Side-chain swaps in an antibody Fv modeled against a GNAT acetyltransferase

The target is a GNAT-family acetyltransferase from Actinomycetes. The site spans two helices, their adjoining loops and nearby strand residues. All structures here are predicted, and every binding outcome is computed from them rather than measured.

Target sequence: MIHRVSAAEPRLLTLAVRRFGGGGTGAAAFTATPGTIAFVAADGDDVQGWCWGYLLPRPDGTSMLYLHNLEVAPQHRRRGVGRGLLSAFLQAGVRAGARTMFLITGEHNTAARRLYESMGAGLATQGPTVNYWFVLPATE

Starting Fv: VH: QVQLKESGPGLVAPSQSLSITCTVSGFSVSSYNLHWVRQPPGKGLEWLGVIYNTGGTDYNSALMSRLSINRDNSKSQVFLKLNSLQTDDTAIYYCARMDMAGFLPLKYWGQGTLVTVSA VL: DIQMTQSPASLSASVGETVTITCRASENVYDLLAWYQHKQGKSPQLLVYNADTLAEGVPSRFSGSGSGTQFSLKINSLQPEDFGSYYCQHSVSEPYTFGGGTKLEIK

This is the structural model for those sequences.
Amino acid sequence: MIHRVSAAEPRLLTLAVRRFGGGGTGAAAFTATPGTIAFVAADGDDVQGWCWGYLLPRPDGTSMLYLHNLEVAPQHRRRGVGRGLLSAFLQAGVRAGARTMFLITGEHNTAARRLYESMGAGLATQGPTVNYWFVLPATE
Amino acid sequence: QVQLKESGPGLVAPSQSLSITCTVSGFSVSSYNLHWVRQPPGKGLEWLGVIYNTGGTDYNSALMSRLSINRDNSKSQVFLKLNSLQTDDTAIYYCARMDMAGFLPLKYWGQGTLVTVSA
Amino acid sequence: DIQMTQSPASLSASVGETVTITCRASENVYDLLAWYQHKQGKSPQLLVYNADTLAEGVPSRFSGSGSGTQFSLKINSLQPEDFGSYYCQHSVSEPYTFGGGTKLEIK
């Protein structure tokens, strides 16, 4: 079953962070932050997969959706969990007024690319892009 | 404007091969997934397969030994080939494109082309 | 493969009535379920996608509901143009099978 995680009930997101993110206590704060969206696929406490990301307001008054992460546990792959998560995430974005979504995945991640393409995703129309990262200093 | 049109042989003998062409306009075949669906007389719709925007394919497992889907991007065409025809392959054959906003639902359909497999 | 079972196989109703068509999946399809109308001699027409979202241009007398394995298409205040066949389709995994169809006949 696909569950939307909210600030009122972040428990499944906490379980998902433990299974996919190596632990941590940030689930409640994440769900309380405006613009965050998270879904967990679970049967009871058996977390099968998760996805999370953001609704991004733009200065022109429009919004777009960003999928930061989508993961499915190996034993649950190829049973529709990834599609279910992605569909729920996209629907939440549409209901919130987003008209586009972007995501980034590894060029050679064939399984992820097949999932996104099978649901109708296309590559950026401006052509190939690269991703740069800055490492920012820690606060004291 | 999105348009799709199937053209096929009409009448084909058993054991031969079927080739149907879907000609599209208003979009690039390399930008969207195209599906094939058929309806045998007196029966419901049957999904046959898909060619993805990347050129990859997936097929209905019941037909995958006989079925192939290919495309020619320069001609805006997608081809369905079904080998070793039987009389129960008689059907109206459709090509259809998913709506990106609607995920996988097939929003745009061709008119369909009737293929009769008969001795 | 996921089997889609539609019921009823056929249905007769009068103009102005409300009808409900059901679709059951053999496995969880989440909300990845679409409904199509198919009239004789025409191409199929998308009515509903993601179980409950009306396609653009579809009259509001149509509505979809359900999730998981149980789904319904409801047609309120049936009109003469609503007769024809109706199909559900899942999009969880290949093959993206259709239900067997429901033929709606106007009394």

Numbering is sequential along each chain. Initially, the heavy chain meets target Arg114 and Glu117 through Ala121, with its Phe103 reaching Leu90 and Gln91. The light chain covers target Ile2 and the stretch from Gly80 to Gln91. Each step modifies the incumbent, the best design so far.

Step 1 combines heavy-chain T57S and light-chain Y30V, and the predicted affinity trails the incumbent's by far. Thr57 only grazes target Arg114, whereas Tyr30 lies against target Ile2, Gly80 and Gly84. Glycines leave room for a ring to approach a helix backbone, which valine may be too short to reach. The variant cannot be placed reliably, so its contacts are unknown.

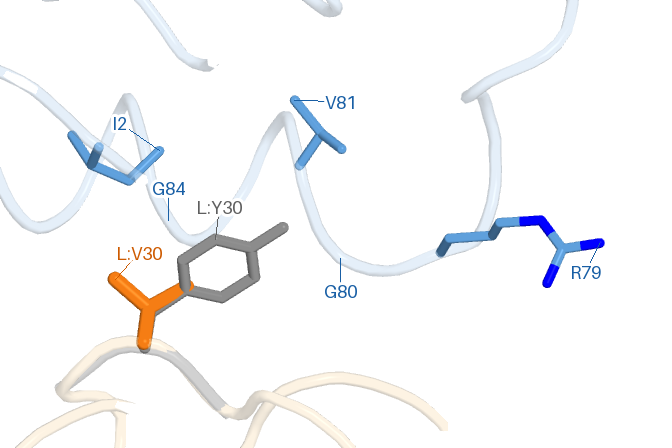
Light-chain Y30V, laid onto the earlier pose near target Ile2, Gly80 and Gly84, with the old side chain gray, the new one orange and target residues blue. In every panel, a dashed line is a polar contact in that particular model; the discussion ignores those that don't recur across predictions.

In step 2, heavy-chain M98V with light-chain S91W seems to diminish predicted affinity. The original residues just brush target Met119 and Arg83, respectively. No dependable pose emerges, although tryptophan could crowd CDR-L3 where serine fits.

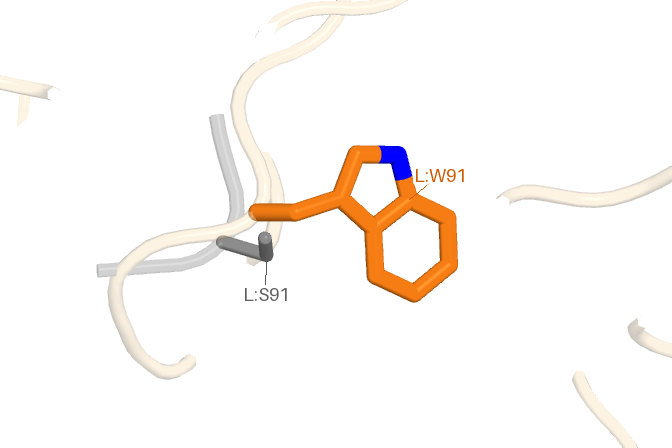
Light-chain S91W, with no target residue close enough to be drawn.

Step 3 tests heavy-chain T54R and light-chain D52Q, and the computed verdict is a loss. Thr54 packs against and hydrogen-bonds to target Glu117, while Asp52 has no consistent contact. Arginine complements glutamate in charge but may be too long for this close fit. The new pose is uncertain.

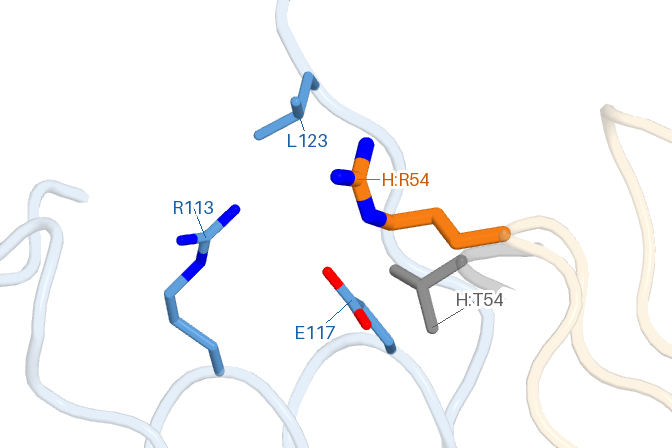
Heavy-chain T54R near target Arg113, Glu117 and Leu123.

For step 4, modeling suggests that heavy-chain Y52W and L104E with light-chain L32V greatly loosen binding. Tyr52 rests on target Ser118, Leu32 rests on target Arg83 and Ser87, and Leu104 has no stable contact. A larger ring, an added charge or a shorter side chain could each be responsible, and no trustworthy pose distinguishes them.

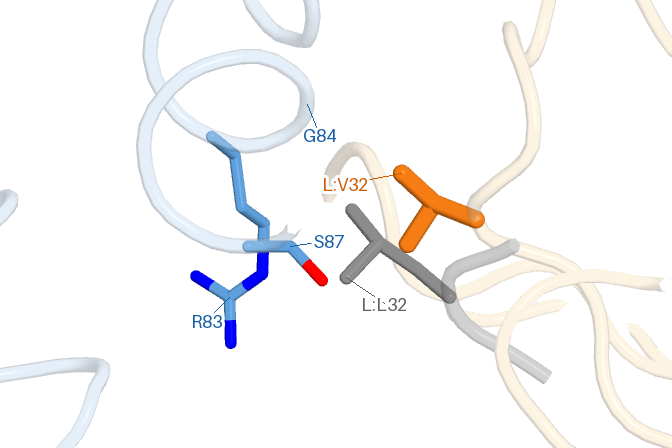
Light-chain L32V near target Arg83, Gly84 and Ser87.

In step 5, the affinity expected from light-chain N50L and D52W falls below the incumbent's. Asn50 lies against target Gln91, and Asp52 makes no lasting contact. Two hydrophobic residues may suit this polar edge poorly, but the variant's placement is unresolved.

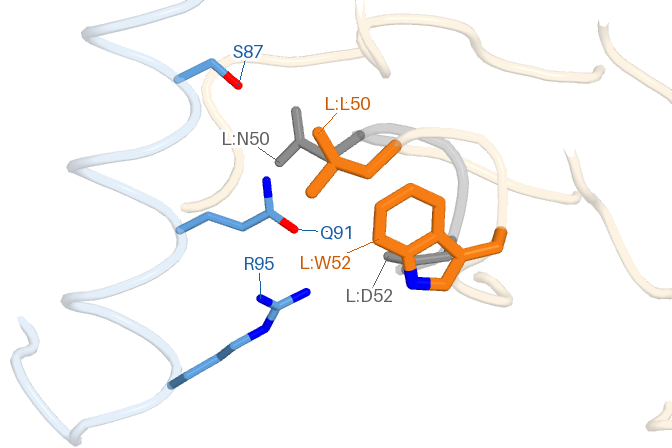
Light-chain N50L and D52W near target Ser87, Gln91 and Arg95.

In step 6, heavy-chain N53Y with light-chain Y30T appears to reduce predicted affinity sharply, and no pose is well defined. The swaps remove both the amide that hydrogen-bonds to the backbone of target Ala121 and the ring covering target Gly80 and Gly84. As in step 1, a short, branched residue may cover those glycines poorly.

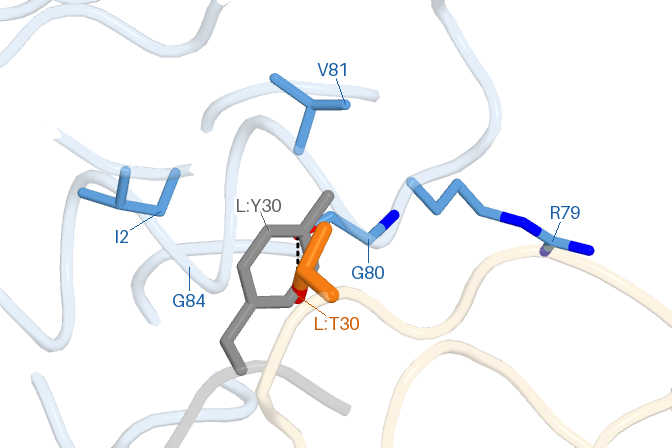
Light-chain Y30T near target Ile2, Gly80 and Gly84.

Step 7 tests heavy-chain N53M, M98W and F103L, and the computed verdict is roughly neutral, so the incumbent stays. Met53 trades the hydrogen bond for packing along target Gly120, Ala121 and Gly122. Trp98 loses the faint contact with target Met119, and Leu103 keeps target Leu90 but releases Gln91 and Met119. The added packing may offset these losses.

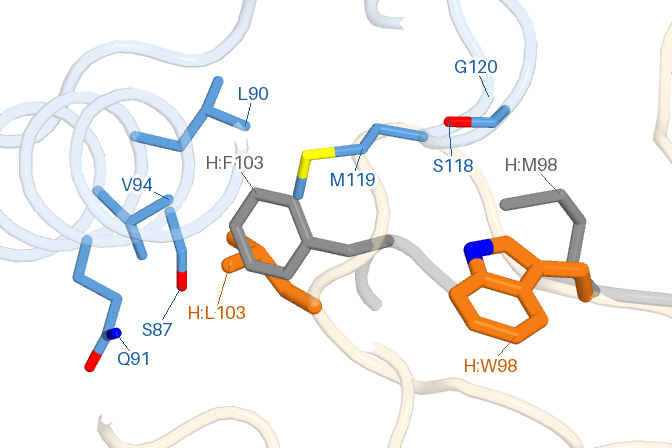
Heavy-chain F103L and M98W near target Leu90, Gln91, Val94 and Met119.

For step 8, modeling suggests that heavy-chain T54N and M100S loosen binding markedly, leaving no credible pose. Met100 only skims target Gly120, so Thr54 has more visible contact to lose. Neither asparagine nor the earlier arginine may reproduce its compact pairing of hydroxyl and methyl groups at target Glu117.

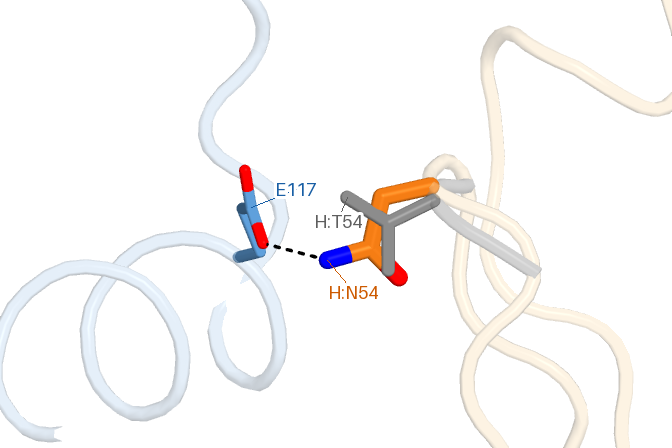
Heavy-chain T54N beside target Glu117.

In step 9, the predicted affinity with heavy-chain Y52H and D58S and light-chain Y30D lies far below the incumbent's. The swaps shrink the ring on target Ser118, remove the salt bridge to target Arg114, and put a carboxylate where tyrosine covers target Ile2 and the glycines. Each is plausibly costly, though the new contacts cannot be established.

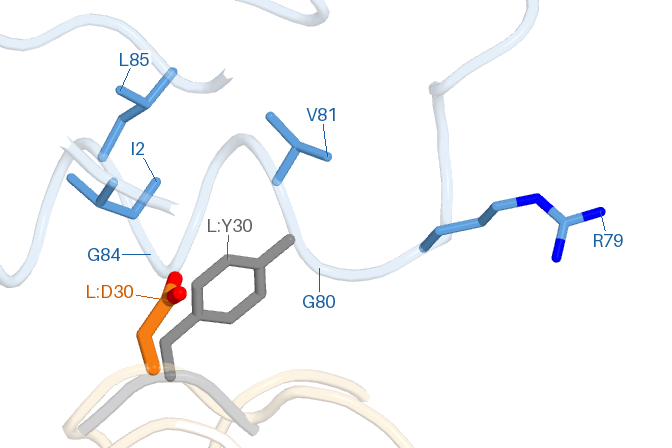
Light-chain Y30D, laid onto the earlier pose near target Ile2, Gly80 and Gly84.

In step 10, heavy-chain F103L with light-chain Y30T seems to diminish predicted affinity severely, without a settled pose. Both swaps remove rings, one from target Leu90, Gln91 and Met119 and the other from the glycine patch. Because F103L is tolerated alongside other swaps in step 7, suspicion falls mainly on Y30T.

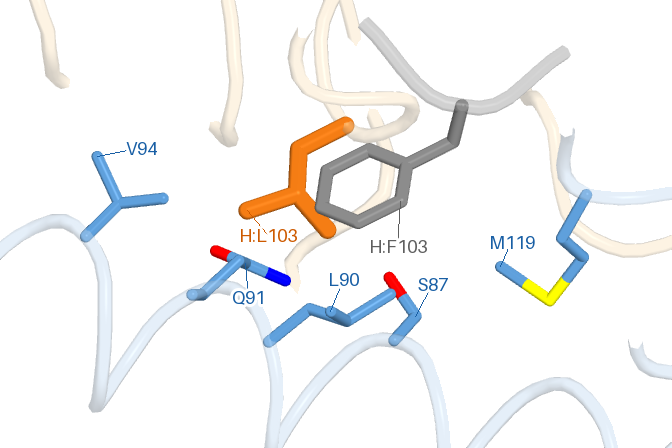
Heavy-chain F103L near target Leu90, Gln91 and Met119.

Step 11 tests heavy-chain Y52F and light-chain S93T, and the computed verdict is a gain. Phe52 packs on target Glu117 as well as Ser118, perhaps seating better without the hydroxyl. Thr93 lightly touches target Arg78, Arg79 and Gly80, where serine has no regular contact. Although heavy-chain Phe103 leaves target Met119, both swaps pass into the new incumbent.

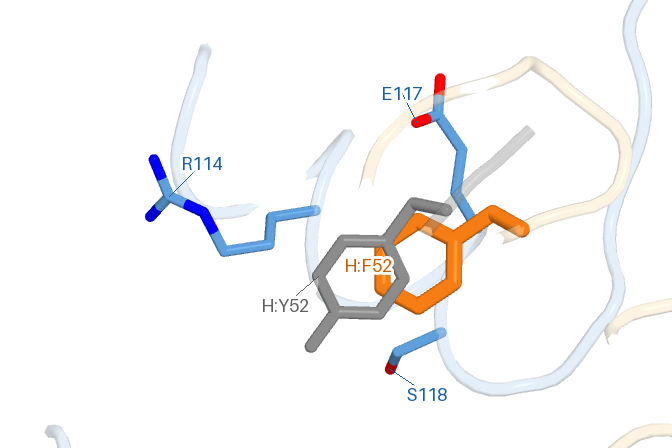
Heavy-chain Y52F near target Arg114, Glu117 and Ser118.

For step 12, the modeled complex suggests that light-chain V92A and Y96W tighten binding, and both are kept. The local contacts do not explain this: packing on target Gly80 and Arg83 fades, and both hydrogen bonds to Arg83 disappear. Elsewhere, heavy-chain Phe52 gains packing on target Arg114 and heavy-chain Met98 on target Gly120, so the Fv may have shifted favorably.

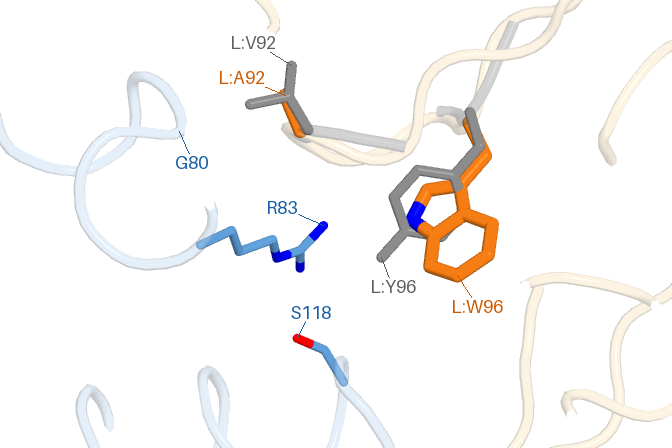
Light-chain V92A and Y96W near target Gly80, Arg83 and Ser118.

In step 13, the affinity computed for heavy-chain L34V, M98I and A101S trails the incumbent's. Positions 34 and 101 make no persistent target contact before or after. Met98 packs on target Met119 and Gly120, whereas Ile98 does not, possibly because it lacks methionine's flexible reach.

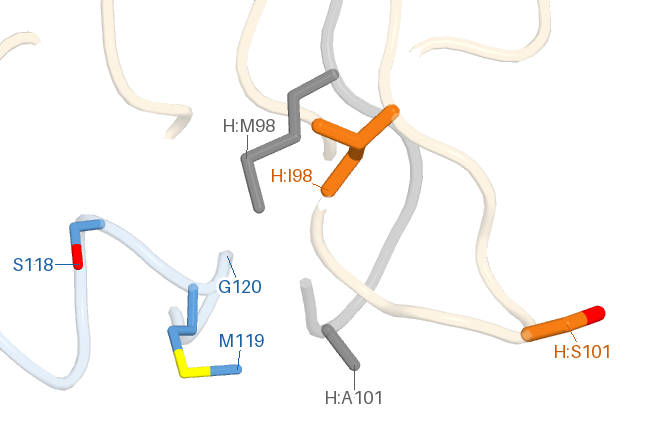
Heavy-chain M98I and A101S near target Ser118, Met119 and Gly120.

In step 14, heavy-chain A101S and P105A with light-chain P95T seem to enhance predicted affinity, and all three join the incumbent. Ser101 now packs on target Gly120. Neither former proline position engages the target, but removing the rings may let the loops adjust. Heavy-chain Asp58 adds a salt bridge to target Arg83, the light-chain Thr93 backbone hydrogen-bonds to that arginine, and light-chain Glu94 pairs with target Arg78. These gains apparently outweigh lost packing by heavy-chain Phe52, Met98 and Phe103 on target Arg114, Gly120 and Leu90, respectively. A101S also appears in step 13, so it does not ensure a gain.

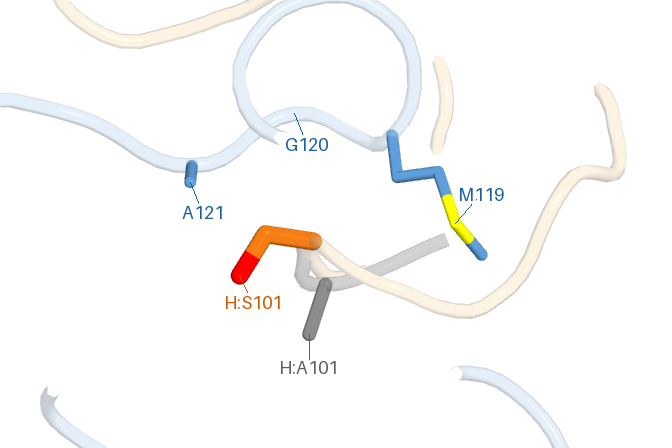
Heavy-chain A101S near target Met119, Gly120 and Ala121.

Step 15 tests heavy-chain F52Y and S101A with light-chain T93N, and the computed verdict is a large loss. Tyr52 keeps target Ser118 but loses Glu117, while Ala101 still packs on target Gly120. Asn93 gives up packing on target Arg79 and the backbone hydrogen bond to Arg83. That arginine also loses heavy-chain Asp58 and light-chain Ser91 as partners, and the heavy-chain Thr57 backbone releases target Arg114. The unraveling of this polar network probably contributes to the decline.

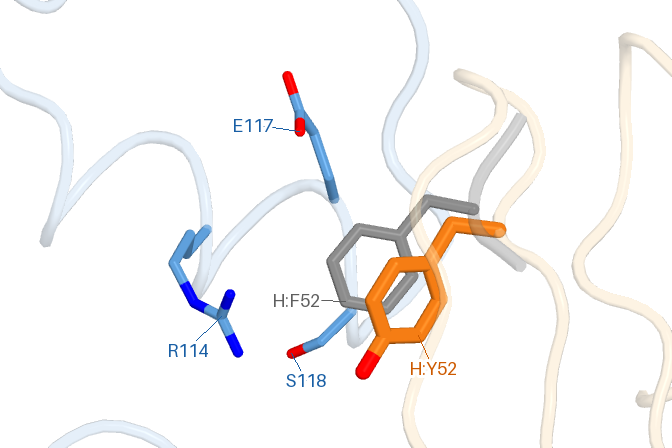
Heavy-chain F52Y near target Arg114, Glu117 and Ser118.

For step 16, modeling suggests that heavy-chain D58L with light-chain Y30R and N50D loosens binding considerably. Leucine cannot maintain the salt bridges to target Arg83 and Arg114, and aspartate adds charge where Asn50 meets target Gln91. Arginine replaces the ring covering target Ile2, Gly80, Val81 and Gly84, beside an already positive loop. With no reliable pose, these explanations remain inferences.

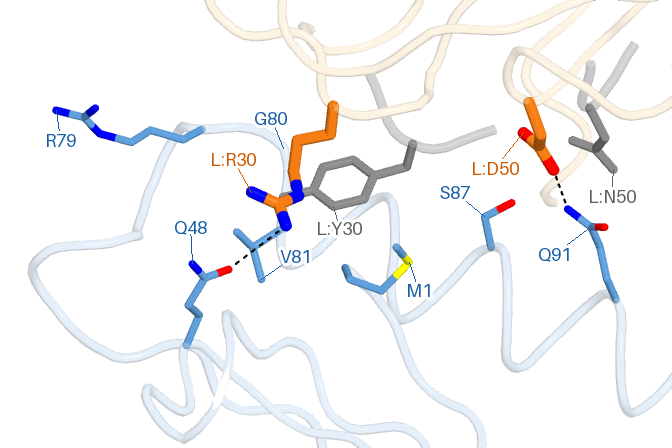
Light-chain Y30R and N50D near target Arg79, Gly80, Val81 and Gln91.

The best design is that of step 14, which has a confidently modeled interface and is predicted to bind far better than the starting Fv. It carries heavy-chain Y52F, A101S and P105A, and light-chain V92A, S93T, P95T and Y96W.

Final Fv: VH: QVQLKESGPGLVAPSQSLSITCTVSGFSVSSYNLHWVRQPPGKGLEWLGVIFNTGGTDYNSALMSRLSINRDNSKSQVFLKLNSLQTDDTAIYYCARMDMSGFLALKYWGQGTLVTVSA VL: DIQMTQSPASLSASVGETVTITCRASENVYDLLAWYQHKQGKSPQLLVYNADTLAEGVPSRFSGSGSGTQFSLKINSLQPEDFGSYYCQHSATETWTFGGGTKLEIK

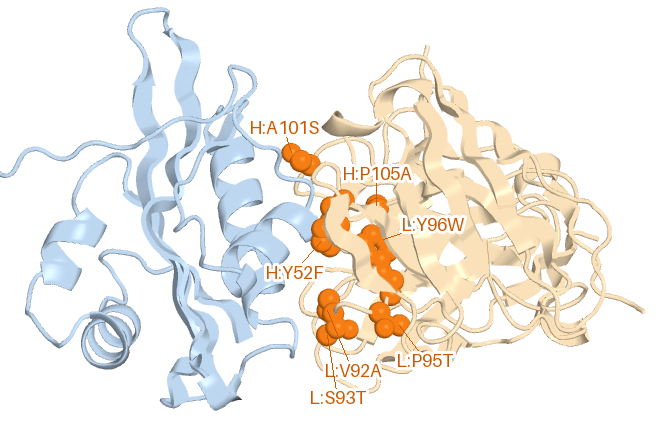
The final complex, with the target pale blue, the binder pale orange and side chains that differ from the start as orange spheres.

Because the swaps come in groups, single-position preferences are tentative. The predictions favor tyrosine at light-chain 30, over the target patch around Gly80 and Gly84; every variant replacing it fares far worse. They also favor acidic residues at heavy-chain 58 and light-chain 94 facing target Arg83, Arg114 and Arg78, with light-chain Ser91 and Thr93 offering backbone hydrogen bonds to Arg83. Target Glu117 and Ser118 suit heavy-chain Phe52 and the compact, polar Thr54, while heavy-chain Asn33 and Asn53 bond to the backbone there and just beyond. Near target Gln91, polar light-chain Asp31 and Asn50 sit beside nonpolar heavy-chain Phe103, which packs on target Val94. Small residues in place of the heavy-chain 105 and light-chain 95 prolines accompany a richer polar network. The predictions disfavor short or charged residues at light-chain 30, loss of the heavy-chain 58 carboxylate, and larger side chains at heavy-chain 54.